The target is a LuxR C-terminal-related transcriptional regulator from Dyadobacter.

Target sequence: MHLTKFPSFHSNAVIDGFSCLKPREWKILVLIVNDFTNSEIMNALNLKRRTILNLRNSIGDKLGLKDEHTLAIFASANRDVILFRYNLYRAKSGNQAIVLP

Starting nanobody, numbered sequentially rather than by an antibody scheme: QVKLEESGGGSVQAGGSLRLSCAASGHTSGSRTRGWFRQVPGKEREGVARIQRLLKILWYADSVRDRFTISQDNAKNTVYLQMNSLKLEDTAIYYCTLSDGRFGLTNDGPAVWGQGTQVTVSS

This is the structural model for those sequences.
């Protein structure tokens, strides 16, 4: 797996995996970074268990991760990069907030 | 250690607007949740709105959703509550709050409370 090398603010290379994330995938990734459990994410986004597992697999595939445990480890280890890329994504997408039910 | 100071309360006619401010003195983390609660005398305090500032995660009570907006000014360490289309039932003491935990999803309640500011809506 080759996701341990992410650009800083000063890098000219951008990891394309983040640019492939769809809006719901971004919401899930941000909630994982904020230590939400699968149950809490299911409730917050009104998703069934199968749907969240499929979306987590999709996120992992887009980020080059091979399994579910790797996504949680990746999120914990790369919090600052994820937050930076999320804020860029929000700016491009109209500054939408995650509004919980 | 952290003190919260509300301002902007007052009296307004139904249908009007008010903007509450909550300045924090002392060190706050953007990962902690700022929010607003309100209390009608004789009733329990209820949550109104919350914001986890770092990730822009928001929550609103159903009774105020679409009428109230929580926002932030990180440079001033201040959180705002814009209250539009005010109703008589919005009359209450409003408290700003600071909470630990995952966007206040735990049942711990706020760790820090402001002194409260009165909002009165009249017909």
């Amino acid at each position: 797996m080759h996701l341990t090398k992410f650009p800083s603010f000063h890098s000219n290379a951008v990891i394309d995996g983040f640019s492939c994330l769809k809006p719901r995938e971004w919401k899930i990734l941000v909630l994982i970074v904020n230590d939400f459990t699968n149950s809490e994410i299911m409730n917050a986004l009104n998703l069934k268990r199968r749907t969240i597992l499929n979306l987590r697999n999709s996120i992992g595939d887009k980020l080059g991760l091979k399994d579910e445990h790797t996504l949680a480890i990746f999120a914990s280890a790369n919090r600052d990069v994820i937050l930076f890329r999320y804020n860029l994504y929000r700016a491009k997408s109209g500054n939408q907030a995650i509004v919980l039910p | 250690q952290v003190k919260l100071e509300e301002s902007g309360g007052g009296s307004v006619q139904a249908g009007g607007s008010l903007r509450l401010s909550c300045a924090a003195s002392g060190h706050t983390s953007g990962s902690r949740t700022r929010g607003w609660f309100r209390q009608v005398p004789g009733k329990e305090r209820e949550g109104v709105a919350r914001i986890q500032r770092l990730l822009k995660i928001l929550w609103y009570a159903d009774s105020v959703r679409d009428r109230f907006t929580i926002s932030q000014d990180n440079a001033k360490n201040t959180v705002y509550l814009q209250m539009n289309s005010l109703k008589l039932e919005d009359t209450a003491i409003y408290y700003c709050t600071l909470s630990d935990g995952r966007f206040g999803l735990t049942n711990d309640g706020p760790a820090v409370w402001g002194q409260g500011t009165q909002v009165t809506v009249s017909s």

All structures and binding effects here are computed, and would need experiments to confirm them.

## Round 1

The first swaps are Ser31→Gly in the binder's CDR1 loop and Leu55→Arg in CDR2. The starting design, our baseline, has no reliably modelled position on the target, so neither residue has known partners. Introducing the pair is predicted to lower binding. The variant cannot be placed reliably either, leaving the loss unexplained.

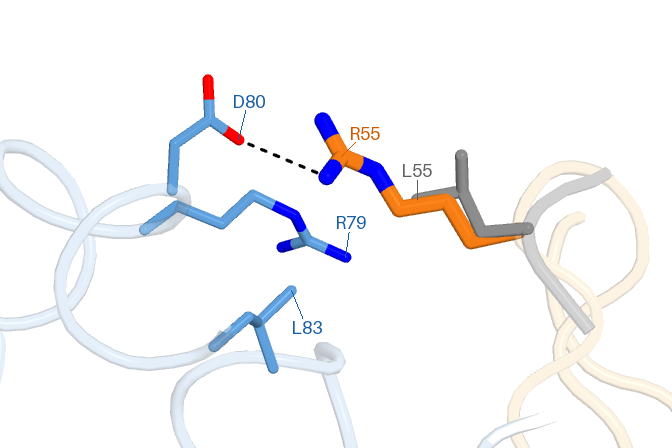
Leu55→Arg near target Arg79, Asp80 and Leu83, with the old binder overlaid on the new pose (old side chain gray, new orange, target blue). In every panel, a dashed line is a polar contact in that particular model; the text follows the consensus of the predictions, so the two can differ.

## Round 2

If the binder is given Ile57→Pro in CDR2 and Arg102→Lys in CDR3, it is expected to bind worse. Proline restricts the backbone while lysine keeps the positive charge, but without a dependable complex neither swap can be blamed.

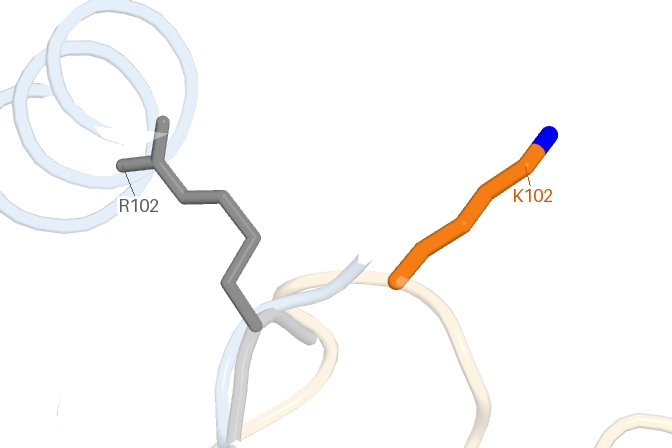
Arg102→Lys, with the old binder overlaid on the new pose and no target residue close enough to draw.

## Round 3

With Lys56→His and Leu58→Asn in CDR2, the binder underperforms the baseline in the prediction. The pair removes a long cationic side chain and a hydrophobic one, but how the binder sits remains uncertain.

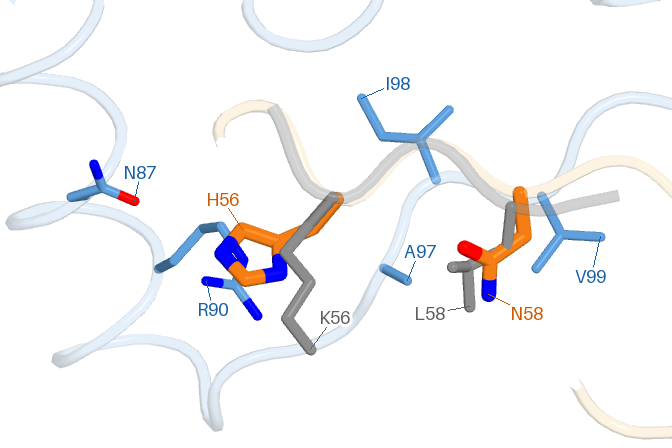
Lys56→His and Leu58→Asn beside target Asn87, Arg90 and Ala97 to Val99.

## Round 4

Lys56→Arg conserves a CDR2 charge, while Phe103→Asp replaces a CDR3 aromatic ring with an acid. With both, the modelled association seems to deteriorate. No trustworthy contacts emerge to explain why.

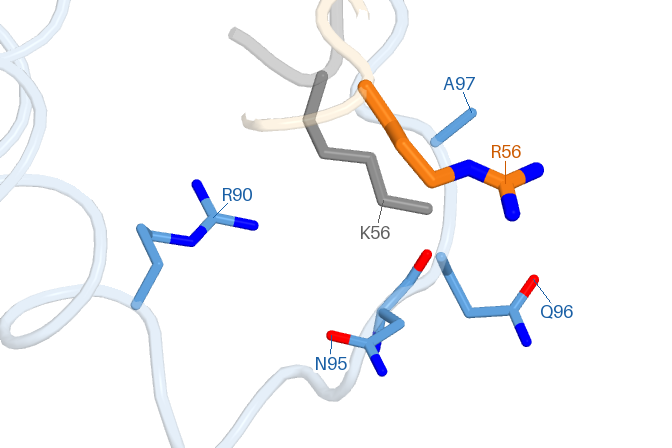
Lys56→Arg beside target Arg90, Asn95, Gln96 and Ala97.

## Round 5

Once Leu55→Gly in CDR2 and Leu105→Arg in CDR3 are made, the predicted interaction is undermined. Both remove hydrophobic side chains, but the binding geometry is too uncertain to show whether that matters.

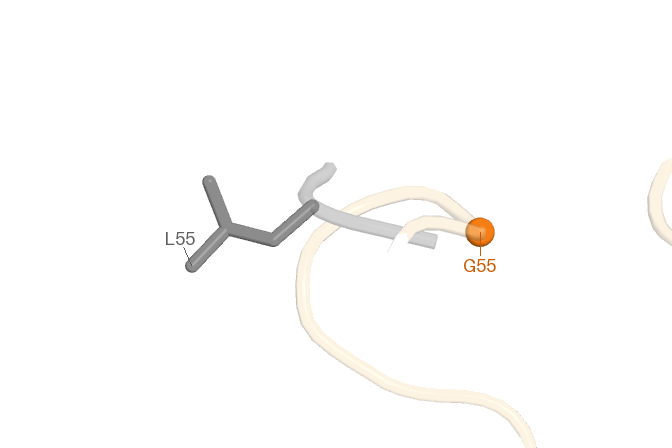
Leu55→Gly, with the old binder overlaid on the new pose and no target residue within drawing range.

## Round 6

Leu54→Gln makes CDR2 more polar, and Phe103→Pro constrains CDR3. This variant's computed affinity sinks below the baseline. Again, no settled complex supplies a reason.

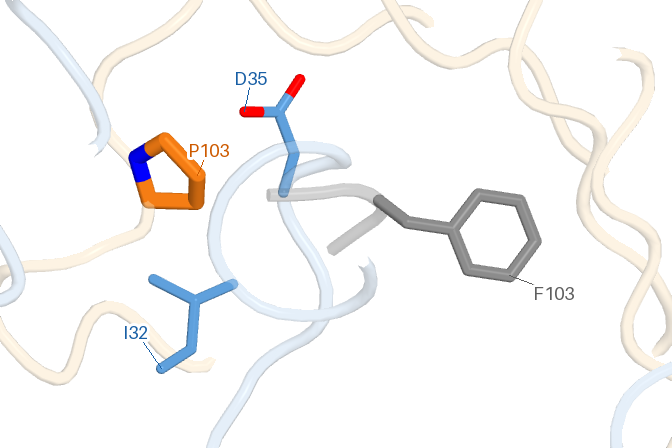
Phe103→Pro near target Ile32 and Asp35, with the old binder overlaid on the new pose.

## Round 7

Gln52→Gly and Leu54→Val both shrink CDR2 side chains. Introducing them is predicted to weaken binding. The binder's placement stays unresolved, and the starting design remains the baseline.

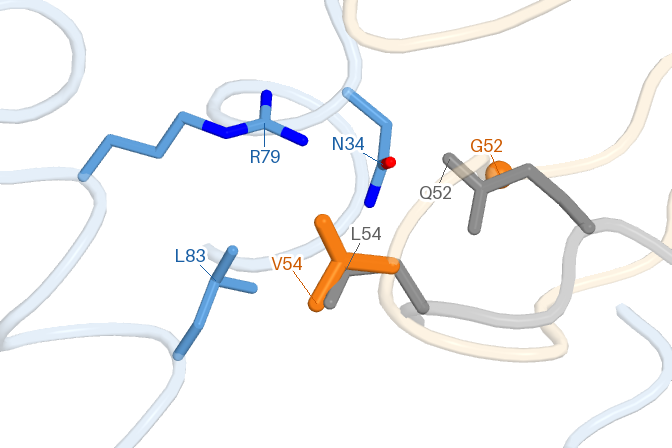
Gln52→Gly and Leu54→Val beside target Asn34, Arg79 and Leu83.

## Round 8

Leu55→Ser and Lys56→Leu shift a leucine one place along CDR2 and remove a charge. Given these swaps, the binder is expected to bind far better, and it becomes the baseline.

A credible complex now appears. Ser55 hydrogen-bonds to target Asn34, while Leu56 rests against target Arg90 and forms a backbone hydrogen bond with target Ile98. Leucine plausibly suits the hydrocarbon part of the arginine, whose charge would repel lysine, and serine offers the asparagine a polar partner. Their separate contributions are unknown.

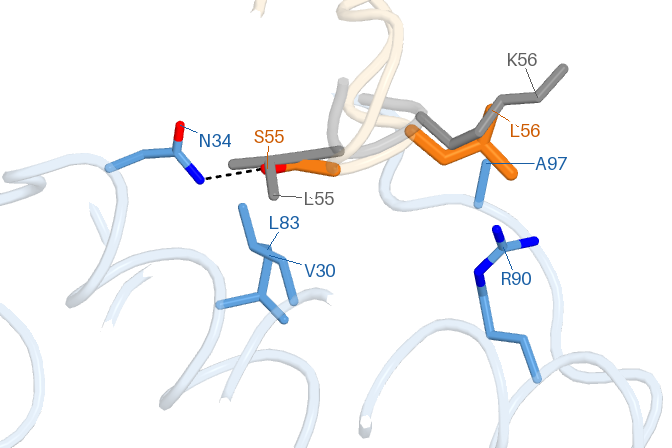
Leu55→Ser and Lys56→Leu among target Val30, Asn34, Leu83, Arg90 and Ala97.

## Round 9

Next come Ser31→Asp and Leu105→Lys. Ser31 has no consistent partner, and Leu105 lies against target Phe36 and Glu40. With both swaps in place, the binder is predicted to outperform the baseline by a wide margin, and both are carried forward.

Asp31 nestles against target Arg79 and Leu83, forming a salt bridge with the arginine. Lys105 meets target Asp35 and hydrogen-bonds to its backbone. Binder Arg102 loses its packing against that aspartate and sits near the like-charged Arg79. Better charge matching at the swapped positions may explain the gain, though neither swap is tested alone.

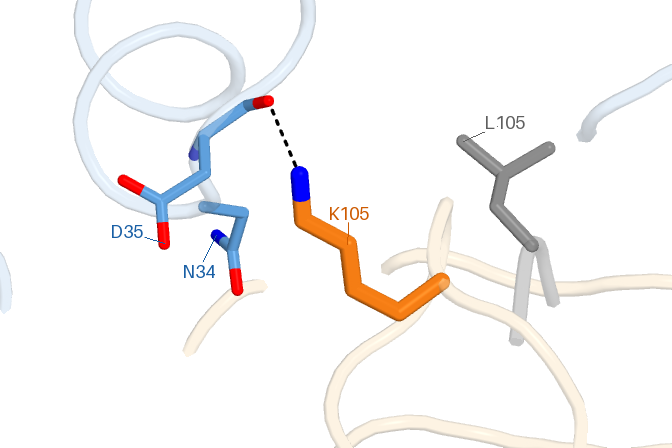
Leu105→Lys near target Asn34 and Asp35, with the old binder overlaid on the new pose.

## Round 10

The swaps are Gln52→His and Arg102→Pro. Gln52 hydrogen-bonds to target Asn34, and Arg102 forms a salt bridge with target Asp35. With this pair, the modelled association seems to weaken.

His52 only grazes target Asn34 and Arg79, while Pro102 leans on both and on Asp35. New contacts from binder Leu56, Ile57 and Arg65 apparently fail to compensate for the lost polar bonds.

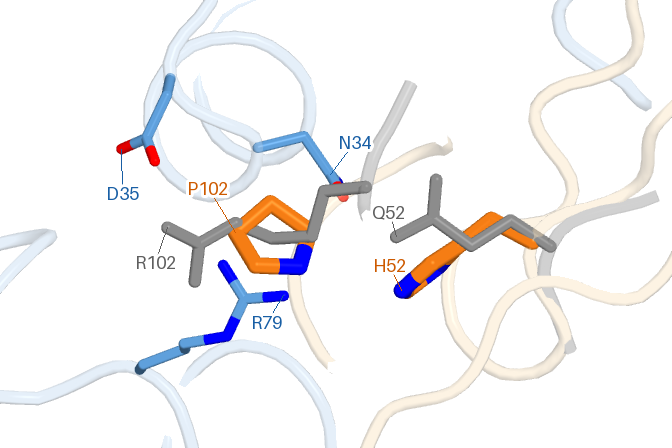
Gln52→His and Arg102→Pro beside target Asn34, Asp35 and Arg79.

## Round 11

Arg102→Pro returns with Leu58→Ile. Leu58 contacts target Ala97 and Val99, and its backbone pairs with that of target Ile98 and Leu100. Once both swaps are made, the predicted interaction is roughly preserved, and the baseline stands.

Ile58 keeps leucine's contacts, and Pro102 rests on target Asn34 and Asp35. The salt bridge at 102 and the Gln52 hydrogen bond vanish here too, so their loss alone does not explain round 10. Histidine itself may fit poorly.

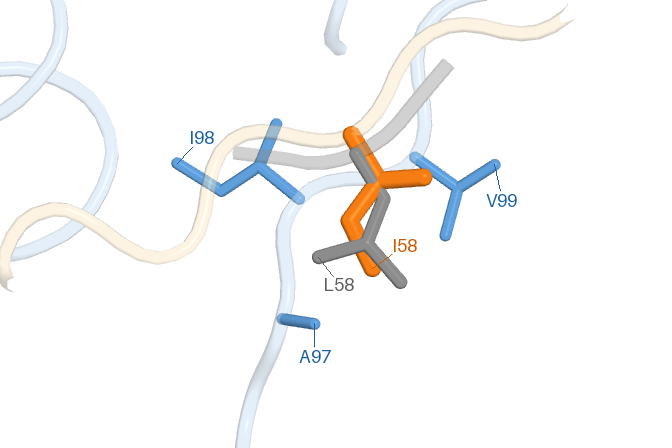
Leu58→Ile beside target Ala97, Ile98 and Val99.

## Round 12

Asp31→Asn alters the salt-bridge partner of target Arg79, and Ser55→Ala a hydrogen-bond partner of target Asn34. The variant's computed affinity falls far below the baseline.

Both new residues merely brush the target, and binder Gln52 and Lys105 also lose hydrogen bonds. Because sizes change little, the missing charge, the missing hydroxyl or both are the likely cause.

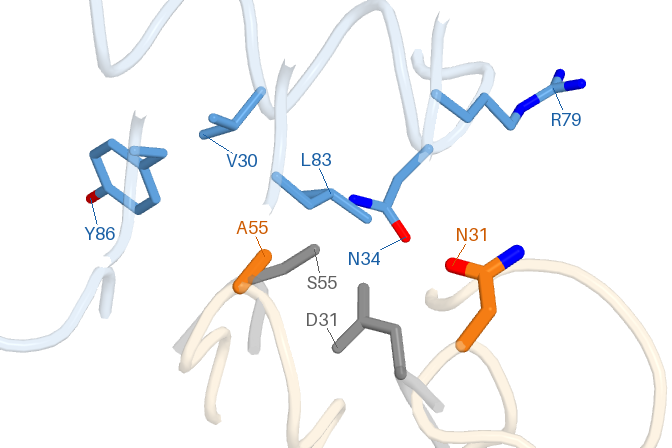
Asp31→Asn and Ser55→Ala among target Val30, Asn34, Arg79, Leu83 and Tyr86.

## Round 13

Leu58→Pro changes a residue paired with the target's C-terminal backbone, and Lys105→Gln one bonded to target Asp35. Introducing them is predicted to lower binding sharply.

The binder can no longer be placed with confidence. Proline lacks an amide hydrogen and probably disrupts the backbone pairing, although glutamine's share is not isolated.

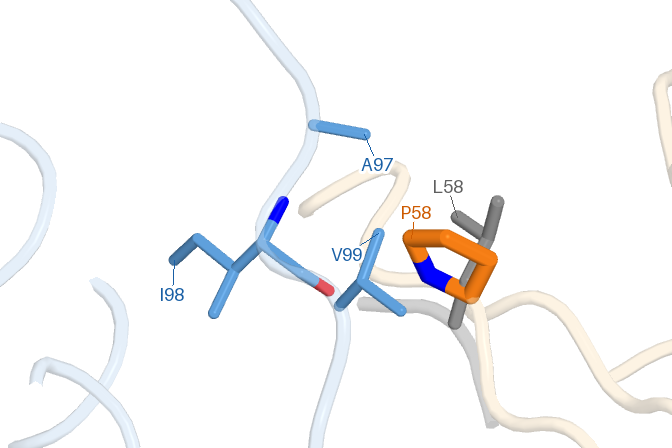
Leu58→Pro near target Ala97 to Val99, with the variant overlaid on the earlier design's pose.

## Round 14

Lys105→Pro revisits the contact with target Asp35, while Thr106→Ser changes a residue with no regular partner. Given both, the binder is expected to bind much as before, and neither is kept.

Pro105 only skims target Glu40, and Ser106 stays unengaged. The lysine's hydrogen bond therefore looks dispensable.

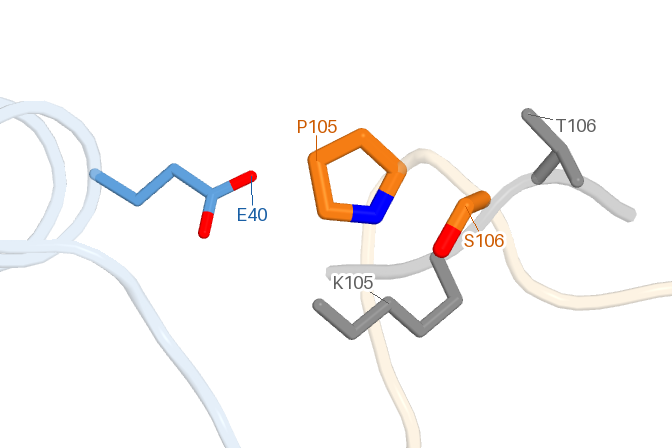
Lys105→Pro and Thr106→Ser with target Glu40, the old binder overlaid on the new pose.

## Round 15

Leu58→Ile, beside target Ala97 and Val99, now accompanies Gly104→Arg, at a CDR3 position without lasting contacts. With these in place, the binder roughly matches the baseline in the prediction and does not replace it.

Ile58 again preserves packing and backbone pairing. Arg104 finds no steady partner, which may be why its charge adds nothing evident.

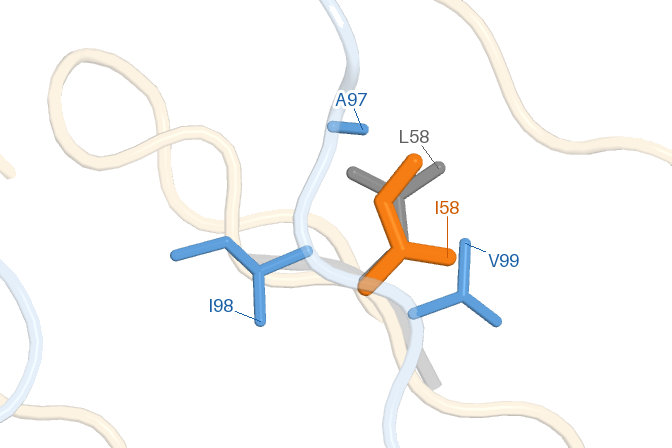
Leu58→Ile alongside target Ala97, Ile98 and Val99.

## Round 16

Arg102→Pro, at the salt bridge to target Asp35, is combined with Thr106→Ser, away from steady contact. The modelled association seems to hold, and the baseline is unchanged.

Pro102 makes only glancing contact with target Asn34 and Asp35. Losing the salt bridge may be offset by relieving repulsion from target Arg79.

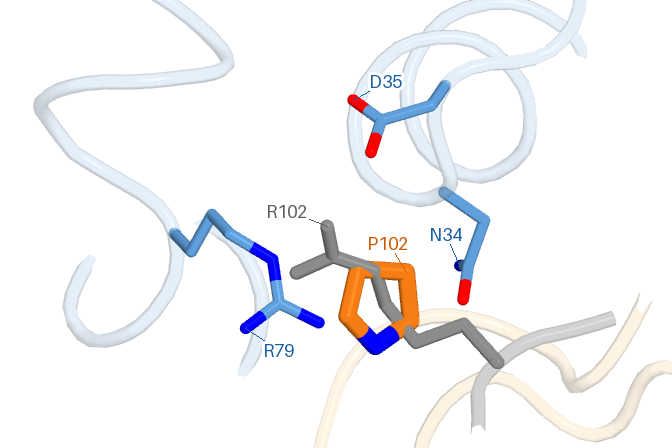
Arg102→Pro beside target Asn34, Asp35 and Arg79.

## Round 17

Leu58→Val shortens the side chain against target Ala97 and Val99, and Lys105→Met removes the charge beside target Asp35. Once they are made, the predicted interaction stays about the same, and neither is adopted.

Val58 loses the Ala97 contact but retains Val99 and the backbone bonds, while Met105 has no stable partner. At position 58, backbone pairing seems to matter more than exact side-chain shape.

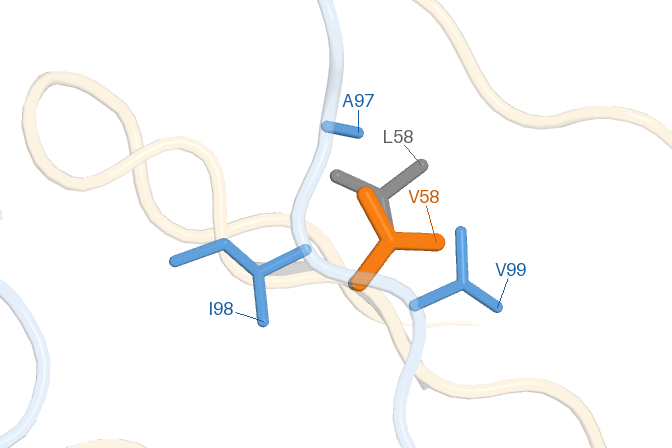
Leu58→Val beside target Ala97, Ile98 and Val99.

## Round 18

The swaps are Leu54→Ala and Leu56→Asp. Leu54 touches target Leu83 and hydrogen-bonds through its backbone to target Asn87. Leu56 lies against target Arg90 and Ala97 and pairs with the Ile98 backbone. The variant's computed affinity drops below the baseline.

Ala54 scarcely reaches the target. Asp56 gains a salt bridge to Arg90 but loses the packing and backbone bond. An added charge pair apparently cannot replace the close fit of these leucines.

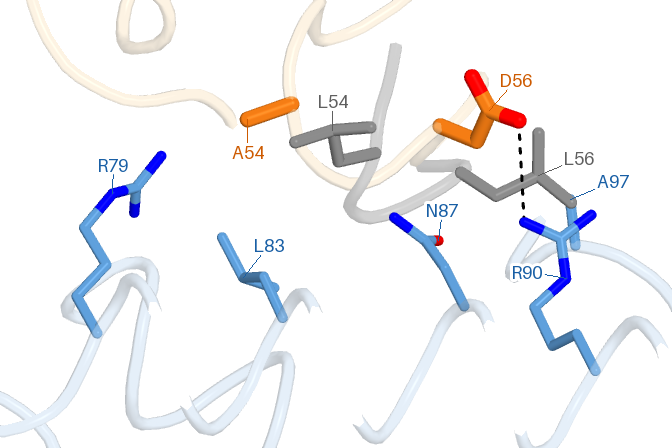
Leu54→Ala and Leu56→Asp among target Arg79, Leu83, Asn87, Arg90 and Ala97.

## Round 19

Arg102→Lys and Lys105→Arg exchange the basic residues touching target Asp35. Introducing them is predicted to leave binding essentially intact, and the baseline stays.

Lys102 keeps the salt bridge. Arg105 bonds to the backbone of target Asn34 and Asp35, rests on Phe36 and forms a salt bridge with Glu40. These extra contacts bring no clear benefit, perhaps because this position contributes little.

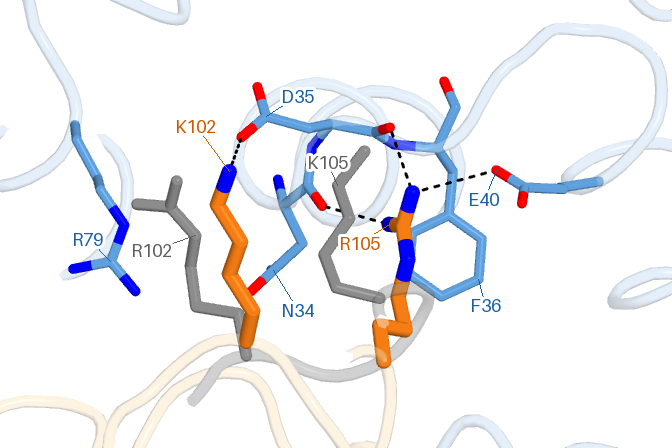
Arg102→Lys and Lys105→Arg among target Asn34, Asp35, Phe36, Glu40 and Arg79.

## What the predictions favor

The best design comes from round 9. It carries Ser31→Asp, Leu55→Ser, Lys56→Leu and Leu105→Lys, has a confidently modelled interface, and is predicted to bind far better than the start.

Final sequence: QVKLEESGGGSVQAGGSLRLSCAASGHTSGDRTRGWFRQVPGKEREGVARIQRLSLILWYADSVRDRFTISQDNAKNTVYLQMNSLKLEDTAIYYCTLSDGRFGKTNDGPAVWGQGTQVTVSS

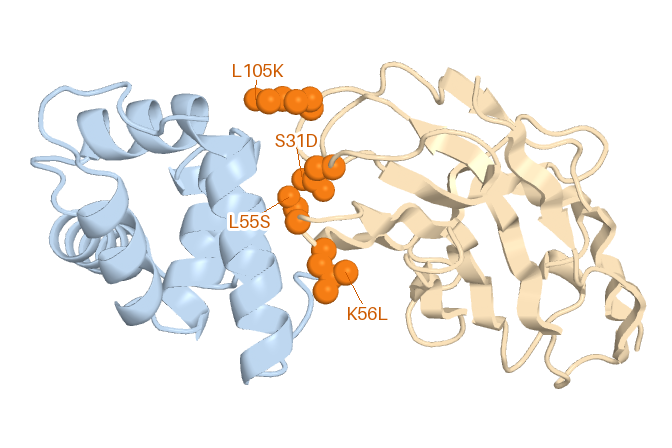
The final complex, with the target pale blue, the binder pale orange and side chains that differ from the start as orange spheres.

The predictions favor a CDR2 that pairs its backbone with the target's C-terminal stretch through binder positions 56 and 58. Hydrophobic side chains support this arrangement: leucine at 54 and 56, and leucine, isoleucine or valine at 58. Binder Ile57, Tyr60, Arg65 and Phe103 also contact that stretch, though their individual importance is untested.

Beside the target's helices, the preferred combination is an acid at binder position 31, facing target Arg79, and a small hydroxyl residue at 55, facing target Asn34. Binder positions 102 and 104 to 106 are more permissive, accepting several swaps without gain.

The changes to avoid, all inferred from paired swaps, are proline at 58, histidine at 52, removing the charge at 31 together with the hydroxyl at 55, and trading the leucines at 54 and 56 for small or charged residues.